Client: My target is a MerR family transcriptional regulator from Cyanobacteriota: MSFSLSKTVVSPTGDQLYTFEYAASIAETSITVIEVYVKLGIIEPIGDLLHSCEIARIAQIQRLRQDLGLNLVGAAMVLDMAQEIAQLRAQLKAHQSRPEDGAHPRRTDAL

My starting design is an 81-residue minibinder: PELLSPEVADEGFDILLGIIDGRVPNPRKAVIKFVKKNGLKLSPEDRFFYFFFDDDSDDSEEEKIAISIFDSRVFFSYILN

What does the site look like?

Consultant: It is a largely hydrophobic helical surface, interrupted by a loop at target Gly69, Leu70 and Asn71. The binder's first helix lays Phe13, Leu16, Ile19 and Ile20 along it. Its second helix meets target Gln66 and Asp67, its third hydrogen bonds to the loop, and its fourth covers target Met81 and Ile85. These structures and all the outcomes are computed predictions, not measurements.

Client: How does changing binder Ile20 to Asn affect binding?

Consultant: The mutant is predicted to bind far more weakly than the start. Ile20 nestles against target Gln60, Leu64 and Leu79, and its backbone hydrogen bonds to Arg63. The mutant cannot be placed reliably, so its contacts are unknown, but a polar amide probably suits that greasy patch poorly. The start remains the current lead.

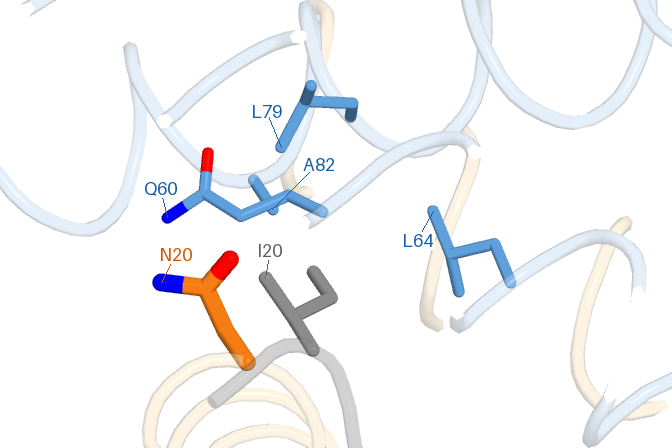
Ile20 to Asn, overlaid on the earlier pose near target Gln60, Leu64, Leu79 and Ala82, with the old side chain gray, the new one orange and target residues blue. Dashes in these pictures mark polar contacts in a single prediction; only those that persist from model to model count as bonds in the text.

Client: Before I order Asp71 to Ser with Ile79 to Phe, does that pair hurt binding?

Consultant: No, it is predicted to help, and both changes enter the current lead. In the fourth helix, Asp71 only grazes target Leu68, Leu70 and Val78, and Ser71 makes no lasting contact. Phe79 reaches target Met81 and Ile85, whereas Ile79 has no steady partner. Either removing a charge near hydrophobic residues or adding aromatic packing could be responsible.

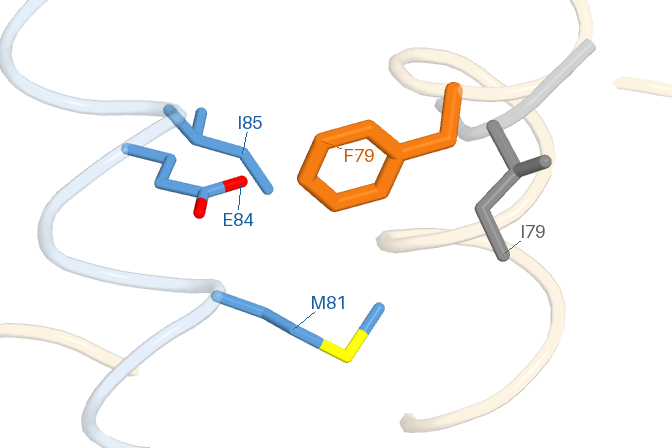
Ile79 to Phe, with target Met81, Glu84 and Ile85.

Client: Give me a call on Asp14 to Gln with Phe75 to Ile: keep, cut, or indifferent?

Consultant: Indifferent; predicted binding is flat, so neither is carried forward. Gln14 gives up the first helix's salt bridge to target Arg89. In the fourth helix, Ile75 retains target Val78 and Met81 but loses Ile85. Binder Asp10 and Tyr78 form new polar contacts with that arginine, which may compensate.

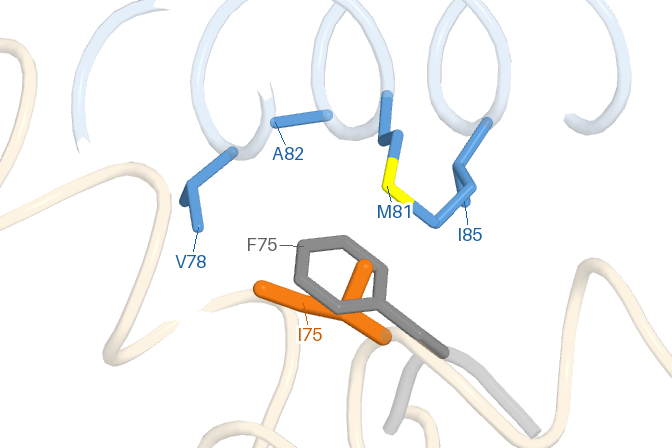
Phe75 to Ile, with target Val78, Met81, Ala82 and Ile85.

Client: How does the Pro27 to Ile mutant compare with the current lead?

Consultant: Its predicted binding is far weaker. Pro27, in the second helix, rests against target Asp67. Isoleucine keeps that contact and adds target Leu68, but neighboring binder Arg28 loses its hydrogen bond to the backbone of target Gln66. Proline's rigid ring may help position the arginine, so it stays.

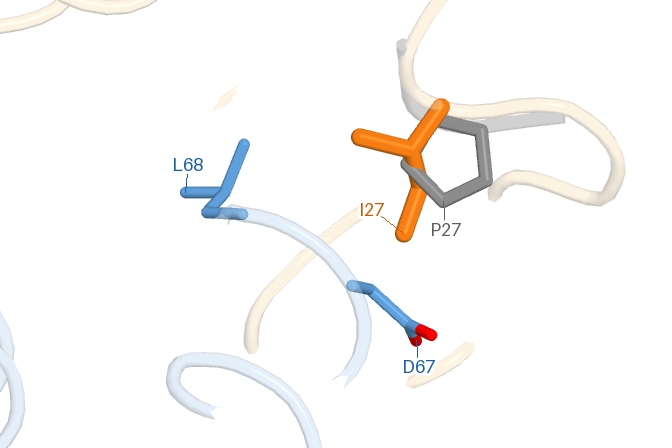
Pro27 to Ile, with target Asp67 and Leu68.

Client: Would Arg47 to Leu hurt?

Consultant: No, it is predicted to be essentially neutral. Neither side chain at this third-helix position engages the target consistently, which fits the charge making little difference. Arg47 stays.

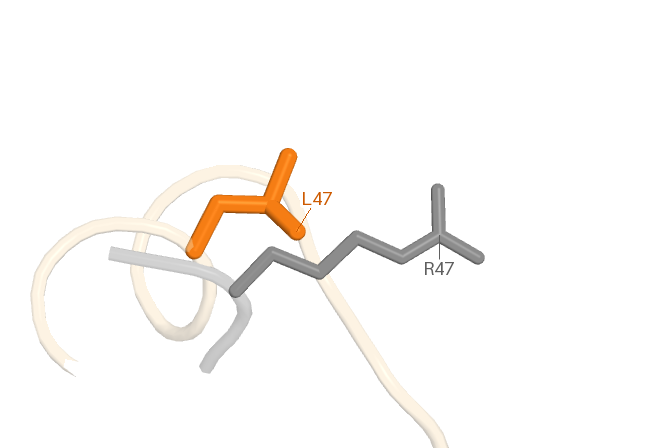
Arg47 to Leu, with no target residue close enough to draw.

Client: Keep, cut, or indifferent on Phe79 to Arg?

Consultant: Indifferent; computed binding is about level, and the current lead keeps Phe79. Arginine loses the ring's contacts with target Met81 and Ile85 without replacing them. That packing therefore looks dispensable, hinting that binder Ser71 matters more in the earlier pair, although no mutant tests it alone.

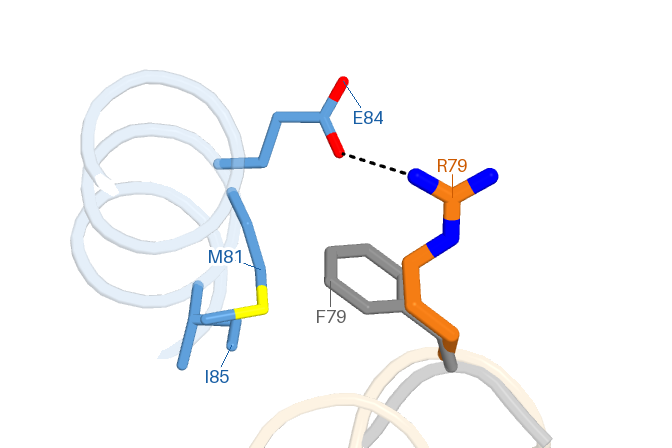
Phe79 to Arg, with target Met81, Glu84 and Ile85.

Client: Describe binding for Asp10 to Trp together with Phe79 to Trp.

Consultant: It is predicted to be weaker than the current lead's. Asp10, in the first helix, only brushes target Arg89, while Trp10 lies against Ile85 and Arg89. Binder Trp79 loses hold of target Met81 and Ile85, and binder Tyr78 comes off Arg89. Since position 79 tolerates losing its packing, I suspect the removal of an acid near the arginine, but the changes aren't separated.

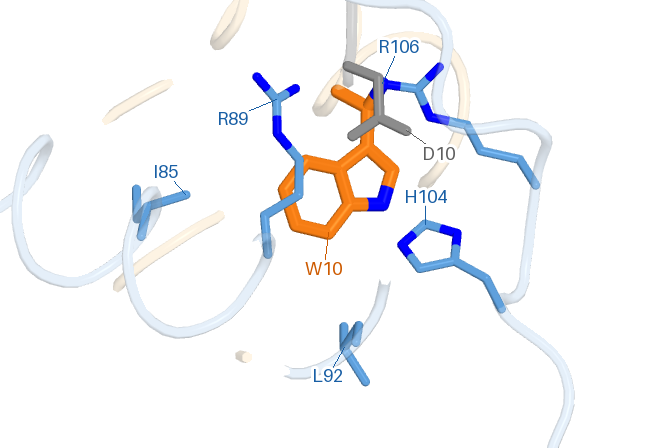
Asp10 to Trp, with target Ile85, Arg89, Leu92, His104 and Arg106.

Client: Does Asp10 to Leu with Phe79 to Val cost anything?

Consultant: Yes, predicted binding suffers, so this pair is also dropped. Leu10 skims target Arg89 much as aspartate does, but offers no opposite charge. Val79 falls short of target Met81 and Ile85, and binder Tyr78 again loses Arg89. Both pairs suggest, without proving, a preference for an acid at binder position 10.

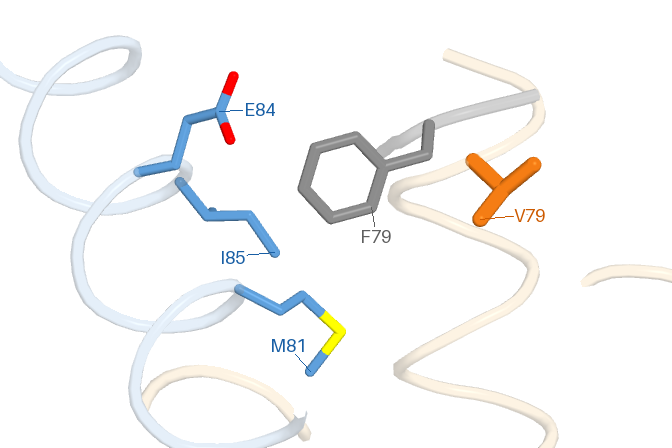
Phe79 to Val, with target Met81, Glu84 and Ile85.

Client: What's your call on Asp59 to Ala?

Consultant: Keep; predicted binding improves, making this the current lead. Asp59 sits in a binder loop at the fringe of target Leu68 and Gly69, and alanine makes no stable contact. Elsewhere, binder Ser57 settles against target Gly69 and binder Asp10 forms a salt bridge with target Arg89, though binder Phe52 loses a hydrogen bond to target Asn71. The benefit seems indirect, perhaps because the loop sits better without that charge.

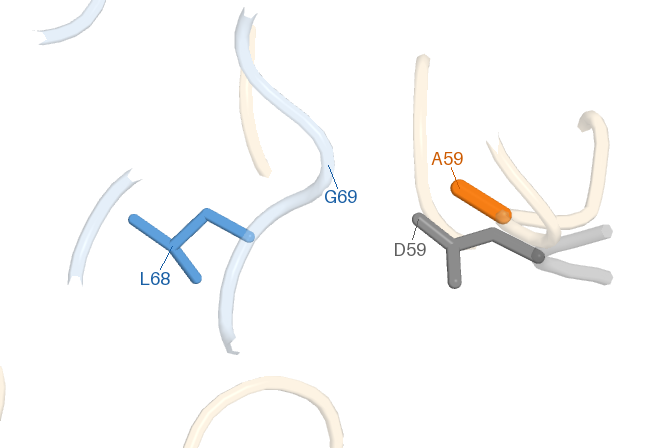
Asp59 to Ala, with target Leu68 and Gly69.

Client: How does the Ile20 to Val mutant bind?

Consultant: More weakly than the current lead, by prediction, so Ile20 stays. Valine preserves the contacts with target Gln60, Arg63 and Leu64 but, one carbon shorter, misses Leu79. Other contacts shift too, including loss of the binder's Asp10 salt bridge. This patch appears to need reach as well as hydrophobicity.

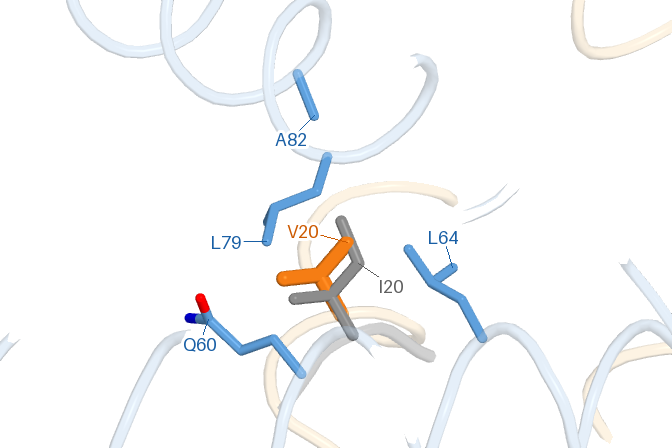
Ile20 to Val, with target Gln60, Leu64, Leu79 and Ala82.

Client: Before Phe48 to Ile goes on the order sheet, does it hurt?

Consultant: No, it improves modelled binding and joins the current lead. Neither residue at this third-helix position holds on to the target. Binder Arg28 gains target Leu68, binder Phe52 trades target Val73 for Val78, and binder Asp54 switches its hydrogen bonding from target Gly69 to Asn71. Binder Phe49 also leaves target Met77. The helix may be settling differently, but no direct contact explains the gain.

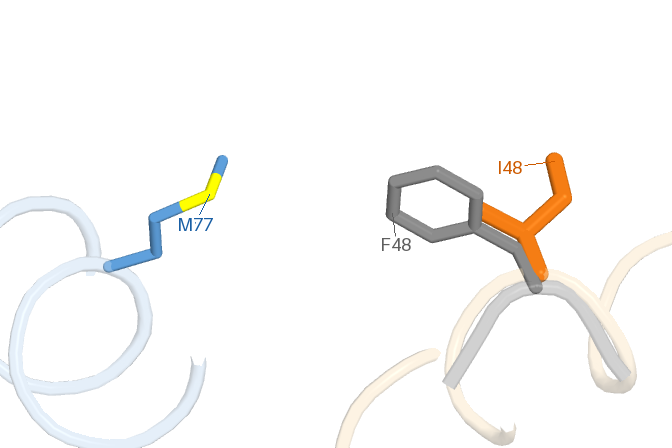
Phe48 to Ile, with target Met77.

Client: Is Asp21 to Asn a keep, a cut, or indifferent?

Consultant: Indifferent; expected binding is flat, and Asp21 stays. Both side chains sit on the first helix just within reach of target Gln60 and Arg63. With no salt bridge to lose, the charge apparently contributes little.

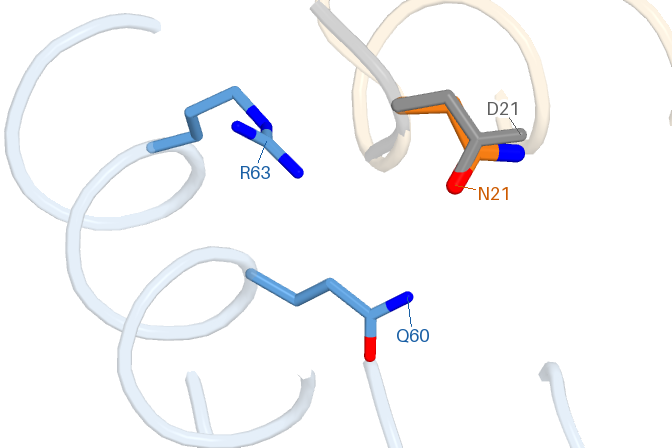
Asp21 to Asn, with target Gln60 and Arg63.

Client: How does Phe51 to Ser compare?

Consultant: It is predicted to bind much as the current lead does, and isn't adopted. This third-helix residue hydrogen bonds to target Asn71 through its backbone, which serine does too. The ring seems unnecessary for that contact.

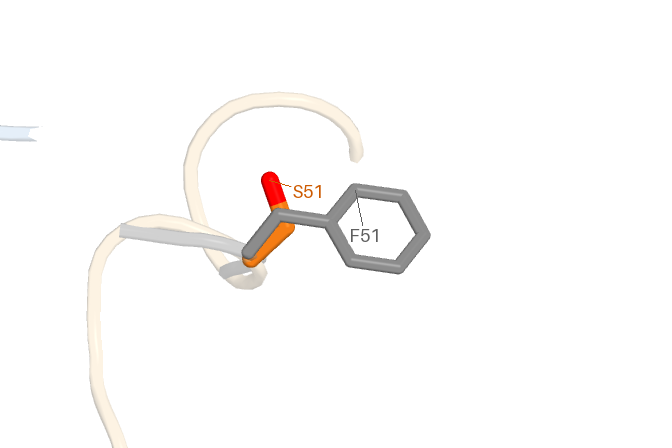
Phe51 to Ser, with the old binder overlaid on the new pose and no target residue near enough to draw.

Client: Would Phe53 to Leu plus Ala59 to Leu harm binding?

Consultant: No, the prediction is essentially neutral, so the current lead stands. Both are loop positions. Leu53 exchanges packing against target Gly69 and Leu70 for a backbone hydrogen bond to Asn71. Leu59 leans on target Leu68 and Gly69, where alanine hardly reaches Leu68. Binder Asp54 returns from target Asn71 to Gly69, while binder Arg28 and Phe52 lose target Leu68 and Val78 respectively. Gains and losses may cancel.

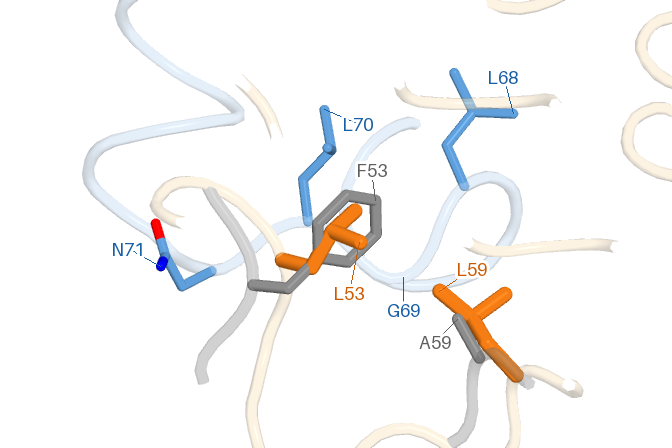
Phe53 to Leu and Ala59 to Leu, with target Leu68, Gly69, Leu70 and Asn71.

Client: And your call on Arg28 to His?

Consultant: Cut; predicted binding worsens sharply. From the second helix, Arg28 hydrogen bonds to the backbones of target Gln66 and Asp67 and lies along Asp67 and Leu68. Histidine retains only the Asp67 bond, and binder Phe52, Asp54 and Ser57 lose or swap contacts. Arginine's length and multiple hydrogen bond donors probably let it span backbone carbonyls that histidine cannot.

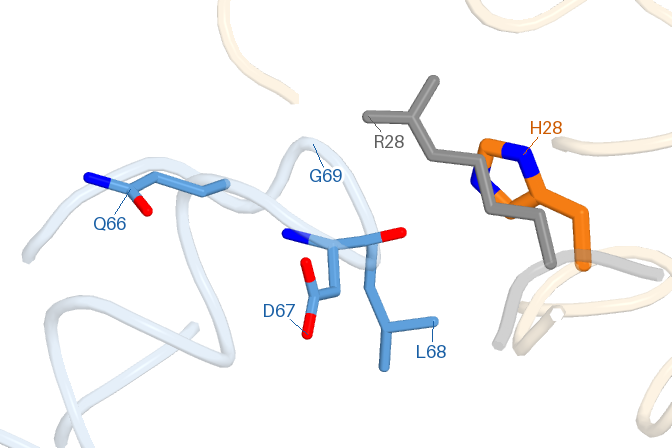
Arg28 to His, with target Gln66, Asp67, Leu68 and Gly69.

Client: Describe how the Phe53 to Trp mutant binds.

Consultant: It is expected to bind more weakly than the current lead, so Phe53 stays. The larger ring keeps target Gly69 but moves from Leu70 to Leu68. Binder Arg28, Phe52 and Asp54 shift as they do in the neutral double leucine mutant, which also loses target Leu70, so those losses alone don't explain the drop. Tryptophan's bulk may fit this loop poorly.

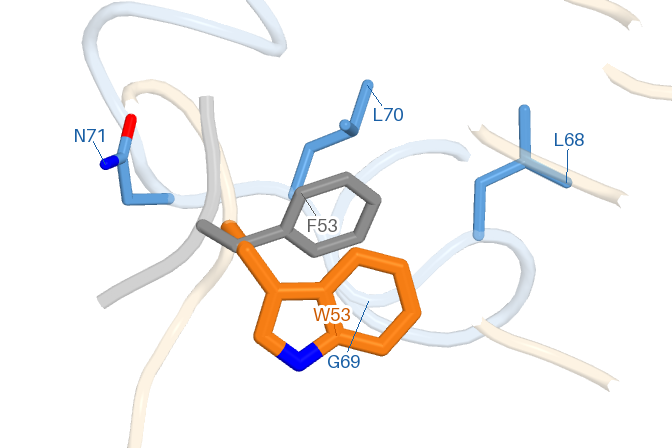
Phe53 to Trp, with target Leu68, Gly69, Leu70 and Asn71.

Client: If I order Val31 to Phe, does binding suffer?

Consultant: Yes, it is predicted to weaken. Val31, in the second helix, has only glancing contact with target Leu68, while phenylalanine presses against it. The added contact doesn't account for a loss, though the ring might crowd a spot already served by binder Ile19, Arg28 and Ile67.

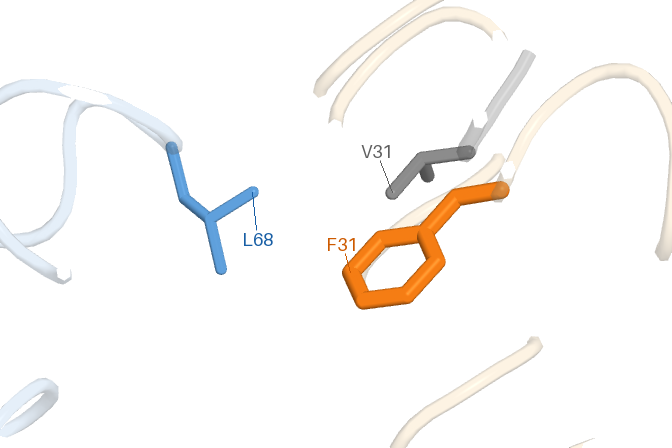
Val31 to Phe, with target Leu68.

Client: Which design comes out best overall?

Consultant: The one carrying Phe48 to Ile, Asp59 to Ala, Asp71 to Ser and Ile79 to Phe. It is predicted to bind far better than the start, with a confidently modelled interface.

Its sequence is: PELLSPEVADEGFDILLGIIDGRVPNPRKAVIKFVKKNGLKLSPEDRIFYFFFDDDSDASEEEKIAISIFSSRVFFSYFLN

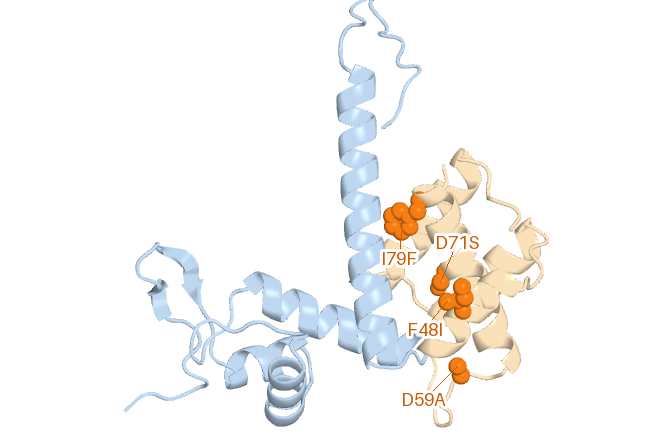
The final complex, with the target pale blue, the binder pale orange and side chains that differ from the start as orange spheres.

Client: So what does this target want from a binder?

Consultant: The predictions most clearly favor three binder residues: hydrophobic Ile20, long enough to reach target Leu79; Pro27 against target Asp67; and Arg28, bonding to the backbones of target Gln66 and Asp67. They also seem to favor an acid at binder position 10, near target Arg89. Binder Phe13, Phe52 and Tyr78 supply aromatic packing, though no mutant tests them.

Around that core, they favor isoleucine at binder position 48, alanine over aspartate at 59, and Ser71 paired with Phe79. Binder positions 21, 47 and 51 tolerate the changes tried, and 79 accepts arginine. They argue against a shorter or polar residue at binder position 20, isoleucine at 27, histidine at 28, and added aromatic bulk at 31 or 53, even when the new side chain touches more of the target.